Scientist: The target is an acylphosphatase-like domain-containing protein from a marine sediment metagenome: MVDKYVHIKVKGYVHGVGFRFYAIRYADKLNINGTVRNKYDGSVEIYAEGKEEDINKFIEVIRTGPRSAVIKEVIIDEYKKSRDYNTFDIIF

The starting antibody Fv, numbered sequentially along each chain, is: VH: EVKLQQSGAELVKPGASVKLSCTASGFTITDYYIHWVKQRPGQGLEWIGRILHGADRIKYDPKFQGKATITVDMYSNIAYLRLTSLTSEDTAVYYCGRDQERQGLGLWGAGTTVTVSS VL: DIELTQSPSSVPVTLGESVSISCRSSTSVVDYDGDTYLYWFLQRPGQSPQLLIYYASNRLSGVSDRFSGSGSGTDFTLRISRVEAGDFGVYYCLQYNNGRFTFGSGTKLEIK

This is the structural model for those sequences.
């Protein structure tokens, strides 16, 4: 049952390091729906929806990041109304 | 030079299958969403689906589920559209396009005409 | 299912005039941190579609500033100022939602 919804912003050296593919891999593993995209300001933005337990694991995976990433800050905001995702996508 | 080169026109019989190709030059096809779009004679554009091969992401419009299959050969840098059980309604021009960050579908092939004729 | 309805379906225009084309979605167009996923294309006769506008209002590099996009929610407009010969063809809007894209019904811009 999907019951937790988070908006995640990842700041640092996170573009061009496979971050979005990394996010997809773990979203699939953890049954997370949502989106990931590169932002013009150099950050990565994620919307993630899933079971609370799985969202908590996903957040820790995002805090780790792929080997080439240098993560300076991870900002997480929970939101209340589902955006009704049915898959996890890279969006451009 | 960055471009998409599409295969030549196809004349096929009802009930057959056809496989259309879209060759990427100047970029690695697996790093971008490649879209397929249908346009029947005198009609508007219809989105068929897209693939981001590097992320194992593929999506079809429901109207094309079971009709269309999108694949990529990463070795040859080619995207394919396979259409099965062809009918006269499949007679159209089929375009491929590359989706680019913050610029959308800015790169298009010239289209492949498929004519389904008895 | 999402439907994008464009109006008018065709419009005759004299060179040098300005024109507006409407795109209305059956559902609110998704927004990701202020970026509304609505696009505009021109297809000239015998040619592939050409992207003009992304995120509802952003011109693609190389697109004339005579083209401007606006709108939010369900109602979007493409305005073409000082219409030139190269502007004639069919205009399409396109919407992204949840992994899928939907083209609008099209608006044909014709020489008057």
């Amino acid at each position: 049952m999907v019951d937790k919804y988070v908006h995640i912003k990842v700041k640092g050296y996170v573009h061009g390091v496979g971050f979005r593919f990394y996010a997809i891999r773990y979203a699939d593993k953890l049954n997370i729906n949502g989106t990931v995209r590169n932002k013009y300001d150099g950050s990565v933005e994620i919307y993630a929806e899933g079971k609370e337990e799985d969202i908590n694991k996903f957040i820790e995976v995002i805090r780790t990041g792929p080997r080439s990433a240098v993560i300076k800050e991870v900002i997480i905001d929970e939101y209340k109304k589902s955006r009704d995702y049915n898959t996890f996508d890279i969006i451009f | 030079e960055v471009k998409l080169q599409q295969s030549g026109a196809e004349l096929v019989k009802p009930g057959a299958s056809v496989k259309l190709s879209c060759t990427a030059s100047g970029f690695t096809i697996t790093d971008y969403y490649i879209h397929w779009v249908k346009q029947r004679p005198g009609q508007g554009l219809e989105w068929i689906g897209r693939i981001l091969h590097g992320a194992d992401r593929i999506k079809y419009d429901p109207k094309f589920q079971g009709k269309a299959t999108i694949t990529v050969d990463m070795y040859s840098n080619i995207a394919y559209l396979r259409l099965t059980s062809l009918t006269s309604e499949d007679t159209a021009v089929y375009y491929c396009g590359r989706d680019q960050e913050r610029q959308g579908l800015g790169l298009w092939g010239a289209g492949t005409t498929v004519t389904v004729s008895s | 299912d999402i439907e994008l309805t464009q109006s008018p379906s065709s419009v005759p225009v004299t060179l040098g005039e300005s024109v507006s084309i409407s795109c209305r979605s059956s559902t609110s167009v998704v927004d990701y941190d202020g970026d509304t996923y609505l696009y505009w294309f021109l297809q000239r006769p015998g040619q592939s579609p050409q992207l003009l506008i992304y995120y509802a209002s952003n011109r693609l590099s190389g697109v004339s500033d005579r083209f401007s996009g606006s709108g939010s929610g369900t109602d979007f407009t493409l305005r073409i100022s000082r219409v030139e010969a190269g502007d004639f063809g069919v205009y399409y809007c396109l919407q992204y939602n949840n992994g899928r894209f939907t083209f609008g019904s099209g608006t044909k811009l014709e020489i008057k």

Colleague: All the structures and outcomes here are model predictions, untested by experiment.

Scientist: Heavy Arg102, in CDR-H3, rests against the target's Tyr40. What's the verdict on R102Q?

Colleague: Unfavourable, with weaker predicted binding. The antibody docks differently, and Gln102 only grazes the target's Val17, Tyr22, Pro66 and Arg67. Arginine's reach or charge may help hold the original orientation.

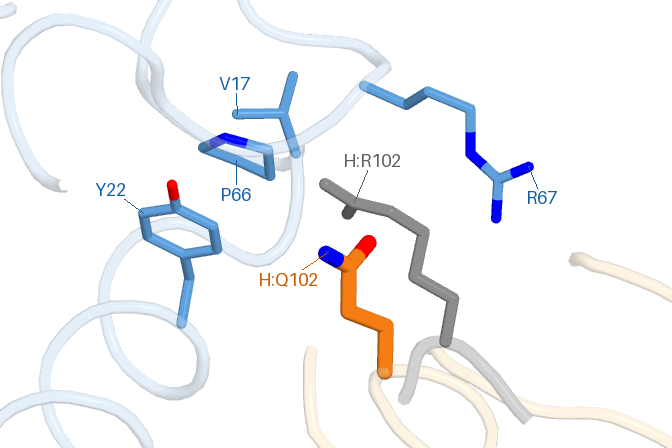
Heavy R102Q, with the old binder laid onto the new pose: old side chain gray, new one orange, and target Val17, Tyr22, Pro66 and Arg67 blue. Each close-up shows one of several predicted models, with close polar atoms joined by dashes; the text counts only contacts that most of the models share.

Scientist: Does heavy R102Q make a weaker binder when paired with light Y96F? That CDR-L3 tyrosine lies against the target's Ile91.

Colleague: Yes, far weaker in the model, with no reliable docking. The steeper fall hints that the tyrosine's hydroxyl matters, though Y96F never appears alone.

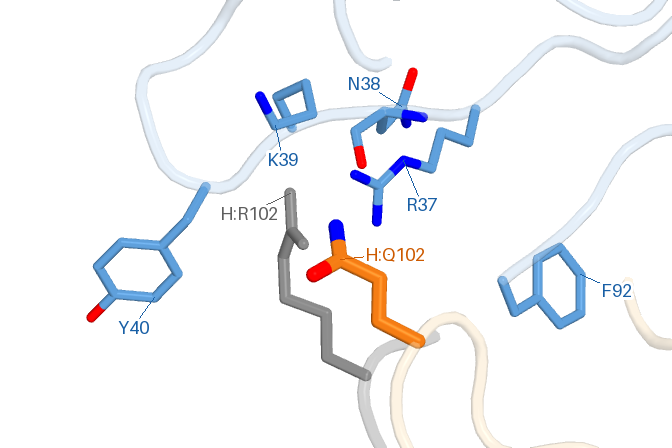
Heavy R102Q laid onto the earlier pose, near target Asn38, Lys39 and Tyr40.

Scientist: Light Tyr37 hydrogen-bonds to the target's Arg37 and touches its Ile91 and Phe92. Both it and light Tyr55 bond to that Phe92's backbone. Would light Y37R with Y55V hurt the grip?

Colleague: Yes, predicted binding drops sharply, and no convincing complex forms. The new arginine might repel the target's Arg37, and valine has no hydroxyl to offer. Either could be responsible.

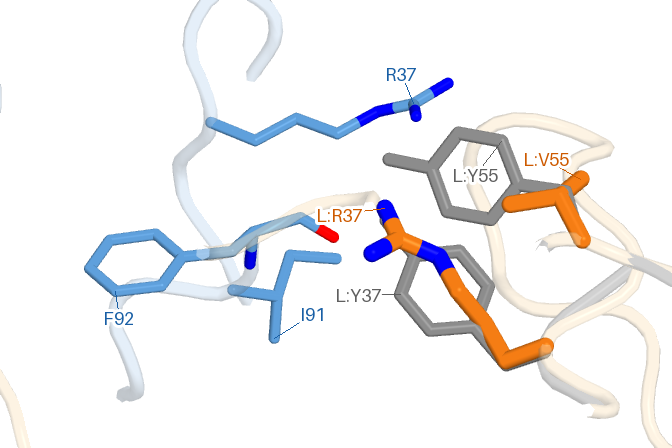
Light Y37R and Y55V laid onto the earlier pose, near target Arg37, Ile91 and Phe92.

Scientist: Back at heavy Arg102, beside the target's Tyr40, does R102M make a better or a worse binder?

Colleague: A much worse one, by prediction, without a dependable pose. Methionine is long and flexible but neutral, so length alone seems insufficient.

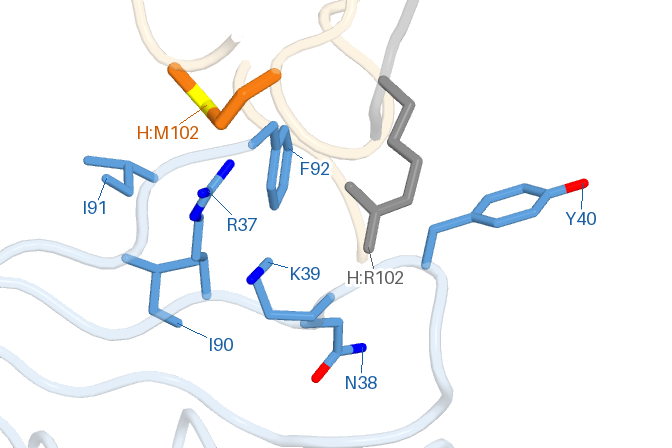
Heavy R102M laid onto the earlier pose, near target Asn38, Tyr40 and Phe92.

Scientist: And the verdict on heavy R102S, at that same Tyr40 contact?

Colleague: Strongly unfavourable, with no settled placement predicted. Serine gives up both reach and charge, which probably leaves the contact unfilled.

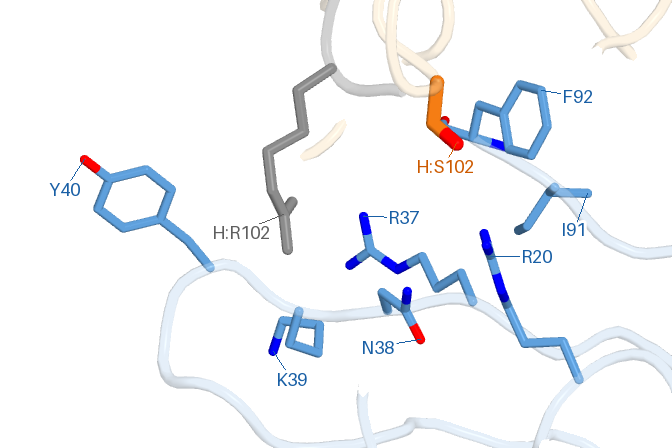
Heavy R102S laid onto the earlier pose, near target Arg37, Asn38 and Tyr40.

Scientist: Heavy Arg57, in CDR-H2, forms a salt bridge with the target's Asp28, touches its Ile24 and bonds to its Phe88 backbone. Is binding weaker with heavy R57Y plus R102E, at the Tyr40 contact?

Colleague: Yes, far weaker in the prediction, and the docking becomes uncertain. Tyrosine cannot make the salt bridge, and glutamate reverses a charge at an already sensitive position. Their effects can't be separated.

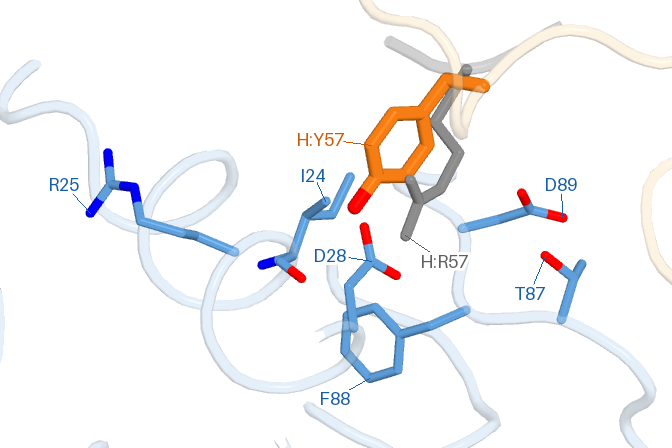
Heavy R57Y laid onto the earlier pose, near target Ile24, Asp28 and Phe88.

Scientist: Heavy Gln100 only brushes the target's Phe92, while light Tyr37 engages its Arg37, Ile91 and Phe92. Would heavy Q100Y with light Y37W hurt?

Colleague: Yes, it is expected to weaken binding. Heavy Tyr100 finds no stable partner. Light Trp37 leans on the target's Arg37 and Ile91 without tyrosine's hydrogen bonds. Light Asp31 and Asp35 gain salt bridges, but light Asp31 and Tyr32 lose backbone bonds. Extra bulk from either swap may be shifting the loops.

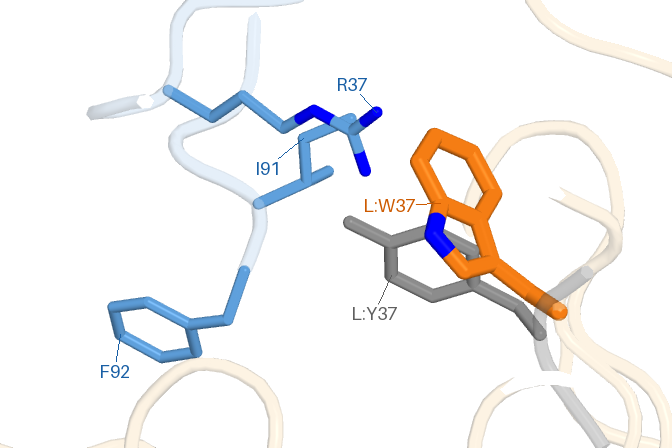
Light Y37W near target Arg37, Ile91 and Phe92.

Scientist: Light Asp33, in CDR-L1, pairs with the target's Lys39 but also sits near its Glu45. Is light D33K better or worse, combined with heavy R57T at the bridge to the target's Asp28?

Colleague: Much worse, the model says, with no credible pose. Each swap removes a salt bridge, and the new lysine would face the target's Lys39, which may outweigh any attraction to Glu45.

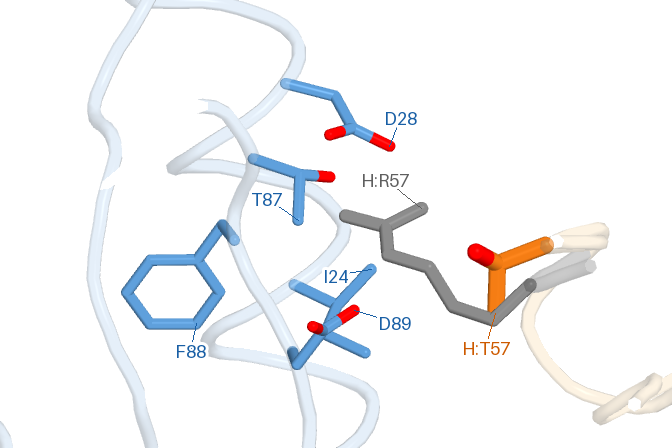
Heavy R57T laid onto the earlier pose, near target Ile24, Asp28 and Phe88.

Scientist: Heavy Gly54 just skims the target's Phe21, and light Asp31 bonds through its backbone to the target's Arg83. What's the verdict on heavy G54R with light D31E?

Colleague: Strongly favourable: predicted binding improves greatly, and this mutant becomes the current lead. Heavy Arg54 lies against the target's Phe21, and light Glu31 keeps the backbone bond, though heavy Leu52 loses the target's Ile90. Covering an aromatic ring with arginine is a plausible gain, but neither swap can take the credit alone.

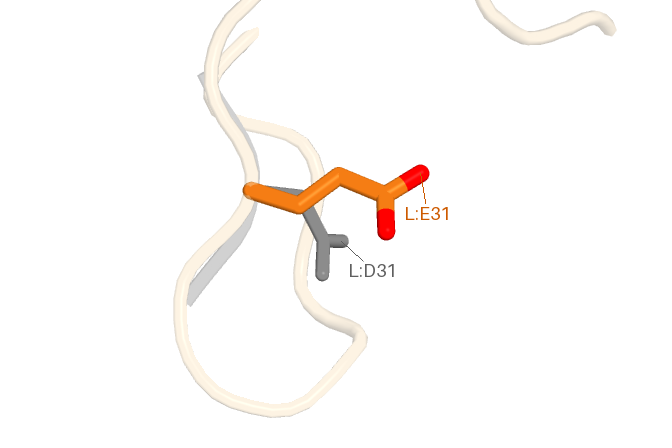
Light D31E, with no target residue close enough to be drawn.

Scientist: On that lead, heavy Arg102 still meets the target's Tyr40. Does R102K make a weaker binder?

Colleague: Not weaker, just about equivalent in the prediction, so the lead stands. Lysine keeps the Tyr40 contact, and heavy Tyr33 gains a hydrogen bond to the target's Asp89. The failed substitutes sit on the earlier design, but together these results suggest a long, positive side chain suits this spot.

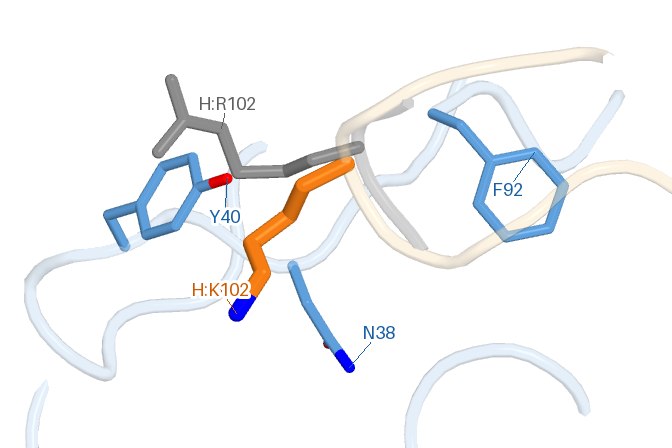
Heavy R102K near target Asn38, Tyr40 and Phe92.

Scientist: Heavy Arg57 now bridges the target's Asp28 and Asp89 and bonds to its Phe88 backbone. Would R57L hurt the grip?

Colleague: Yes, modelled binding weakens greatly. Leucine touches the target's Ile90 but makes none of those polar links. Heavy Tyr33 and Arg50 take up Asp89, evidently without compensating. This lone swap suggests the acidic patch needs a positive partner here.

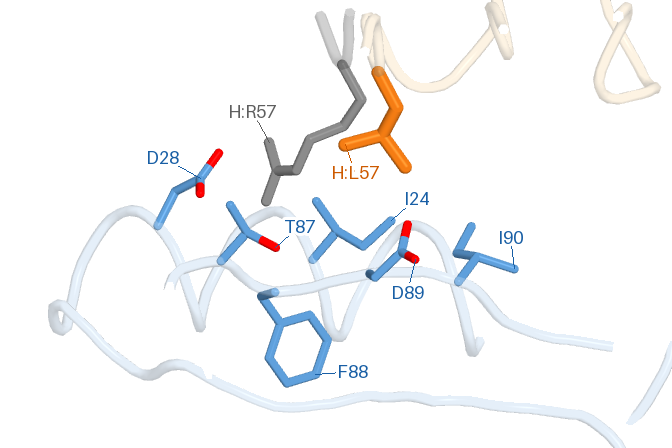
Heavy R57L near target Asp28, Phe88, Asp89 and Ile90.

Scientist: Heavy Tyr33 covers the target's Ile90 and Phe92 and bonds to the Ile90 backbone. Heavy Glu101 pairs with the target's Arg20 and touches its Asn38 and Phe92. Are heavy Y33G and E101L together better or worse?

Colleague: Far worse by prediction, with no trustworthy complex. Losing both an aromatic ring and a salt bridge probably strips the support around the target's Phe92.

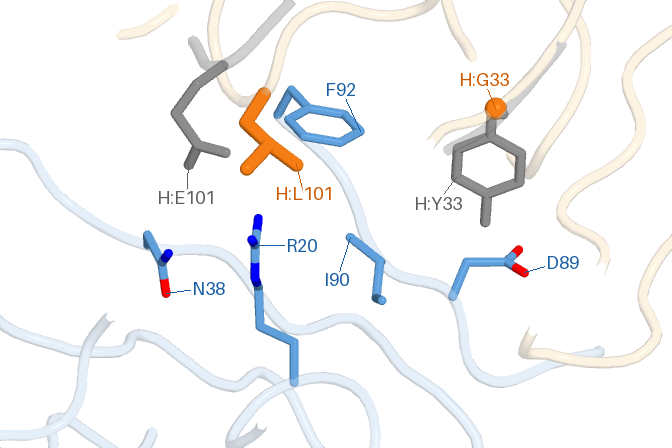
Heavy E101L and Y33G laid onto the earlier pose, near target Arg20, Ile90 and Phe92.

Scientist: What's the verdict on heavy E101L, at the Arg20 bridge, with heavy L52V instead? Leu52 sits against the target's Phe21.

Colleague: Strongly unfavourable again, with no clear docking predicted. E101L is common to both mutants, which casts suspicion on the lost bridge, but valine may also fall short of Phe21.

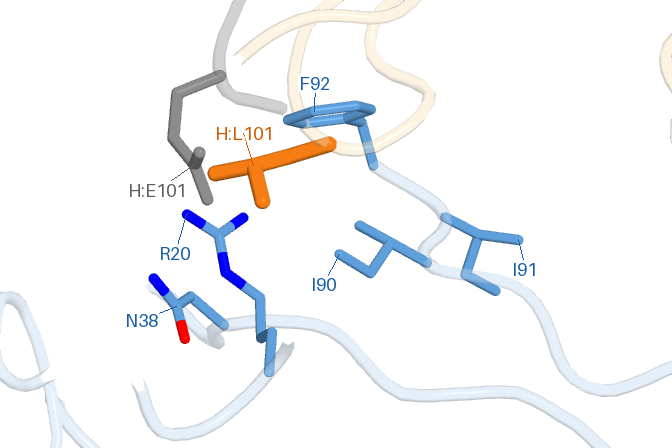
Heavy E101L laid onto the earlier pose, near target Arg20, Asn38 and Phe92.

Scientist: Heavy Arg54 rests on the target's Phe21. Light Asp33 pairs with the target's Lys39, abuts its Glu45 and makes a backbone bond to its Tyr47. Does heavy R54Q with light D33E weaken binding?

Colleague: Yes, it is a weaker binder in the model. Heavy Gln54 still touches Phe21. Light Glu33 keeps Lys39 and reaches the target's His7 and Lys9, but loses the Tyr47 bond and remains beside Glu45. Light Asp35 and Tyr37 also lose some packing. The longer acid may displace its loop, or glutamine may suit Phe21 less well.

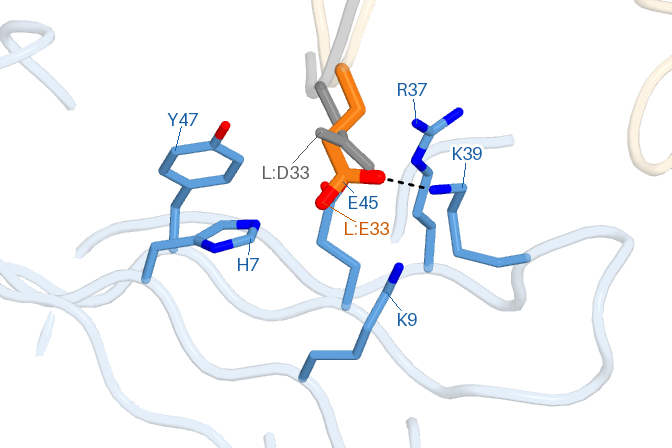
Light D33E near target His7, Lys9, Lys39 and Glu45.

Scientist: Light Tyr32 nestles among the target's Thr35, Tyr47, Arg83, Tyr85 and Ile91, with a backbone bond to its Arg37. Would Y32W hurt?

Colleague: Yes, severely, and the model finds no reliable pose. Tyrosine is already closely surrounded, so the larger ring probably doesn't fit.

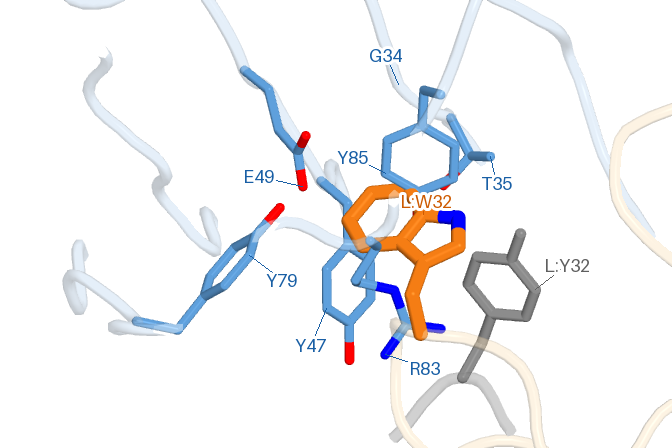
Light Y32W laid onto the earlier pose, near target Thr35, Tyr47, Arg83 and Tyr85.

Scientist: Is heavy L52K better or worse, where the leucine meets the target's Phe21?

Colleague: Much worse, as computed, with no stable placement. Lysine probably puts a charge where a nonpolar contact is needed, between heavy Arg50 and Arg54 in an already positive loop.

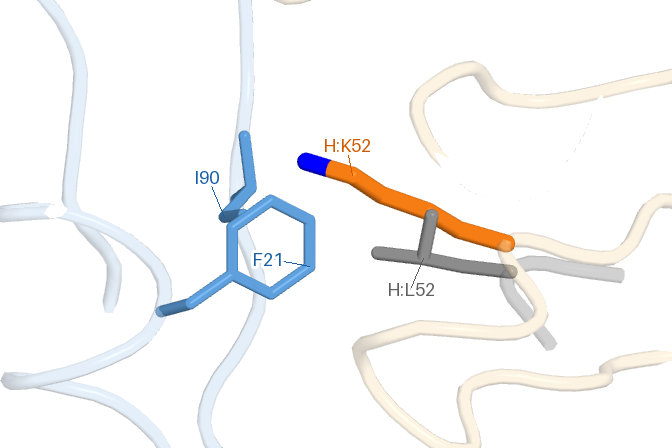
Heavy L52K laid onto the earlier pose, near target Phe21 and Ile90.

Scientist: Light Tyr37 still hydrogen-bonds to the target's Arg37 and Phe92 backbone, and touches its Ile91 and Phe92. What's the verdict on Y37M?

Colleague: Favourable: predicted binding improves, and this becomes the current lead. Methionine itself only grazes Ile91. Elsewhere, heavy Tyr33 trades the target's Ile90 for Asp89, heavy Arg50 pairs with that Asp89, and heavy Arg102 reaches the target's Asn38, while heavy Glu101 leaves Phe92. Methionine's own contacts don't explain the gain; perhaps a slimmer side chain lets the interface settle.

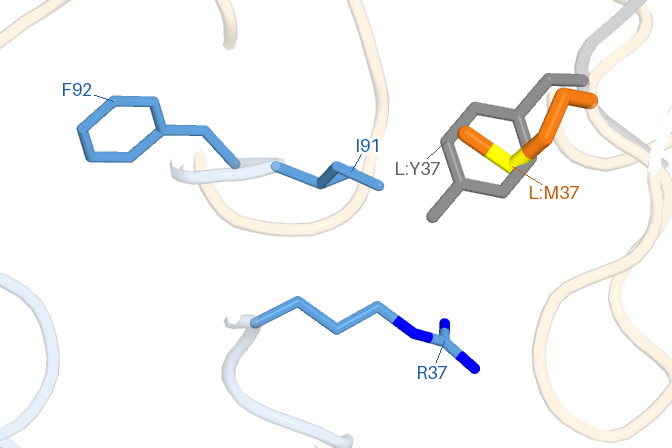
Light Y37M near target Arg37, Ile91 and Phe92.

Scientist: With light Met37 hardly touching the target's Ile91, does M37W make a weaker binder?

Colleague: Yes, far weaker by prediction. Tryptophan presses on the target's Ile91 and Phe92, and heavy Glu101 regains Phe92. But light Asp33 loses a salt bridge to the target's Lys9, and light Asp35 no longer lies against its Arg37. As in the earlier tryptophan mutant, bulk here seems to disturb the neighbours.

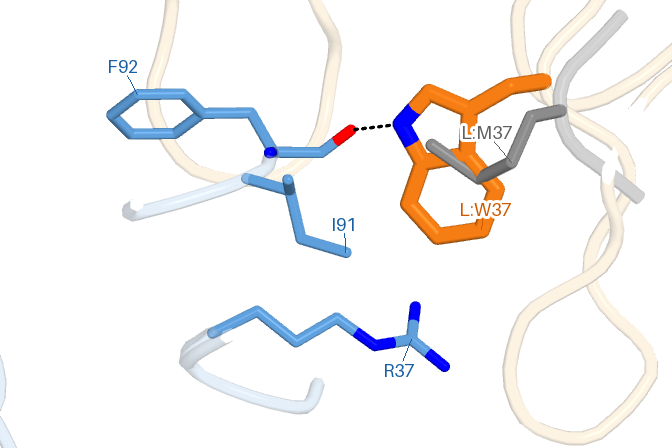
Light M37W near target Arg37, Ile91 and Phe92.

Scientist: Which design is best overall?

Colleague: The one carrying heavy G54R, light D31E and light Y37M. It has a confidently modelled interface and far better predicted binding than the start: VH: EVKLQQSGAELVKPGASVKLSCTASGFTITDYYIHWVKQRPGQGLEWIGRILHRADRIKYDPKFQGKATITVDMYSNIAYLRLTSLTSEDTAVYYCGRDQERQGLGLWGAGTTVTVSS VL: DIELTQSPSSVPVTLGESVSISCRSSTSVVEYDGDTMLYWFLQRPGQSPQLLIYYASNRLSGVSDRFSGSGSGTDFTLRISRVEAGDFGVYYCLQYNNGRFTFGSGTKLEIK

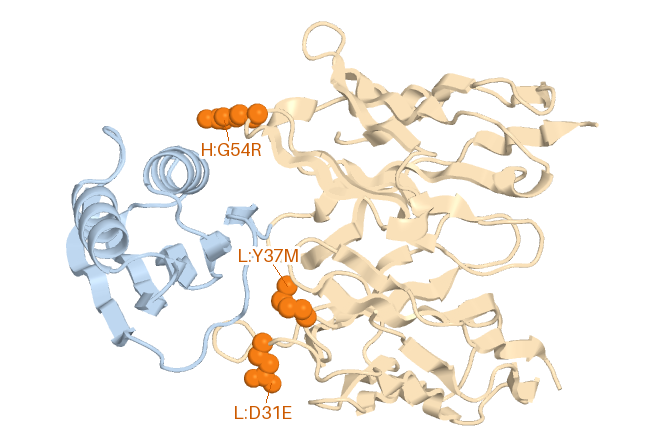
The whole final complex, with the target pale blue, the binder pale orange and side chains that differ from the start as orange spheres.

Scientist: So what does this target want from a binder?

Colleague: The predictions favor arginine at heavy 57 for the target's Asp28, and arginine or lysine at heavy 102 against its Tyr40. They favor leucine at heavy 52 on the target's Phe21, and tyrosine at light 32 in the pocket by its Tyr47 and Tyr85. Light 37 does best with flexible methionine.

On evidence from paired swaps only, they also favor heavy Arg54 with light Glu31, heavy Tyr33 over the target's Phe92, heavy Glu101 facing its Arg20, and light Asp33 facing its Lys9 and Lys39.

Avoid removing the positive charge at heavy 57 or 102, putting lysine at heavy 52, or placing tryptophan at light 32 or 37, even where it adds contact.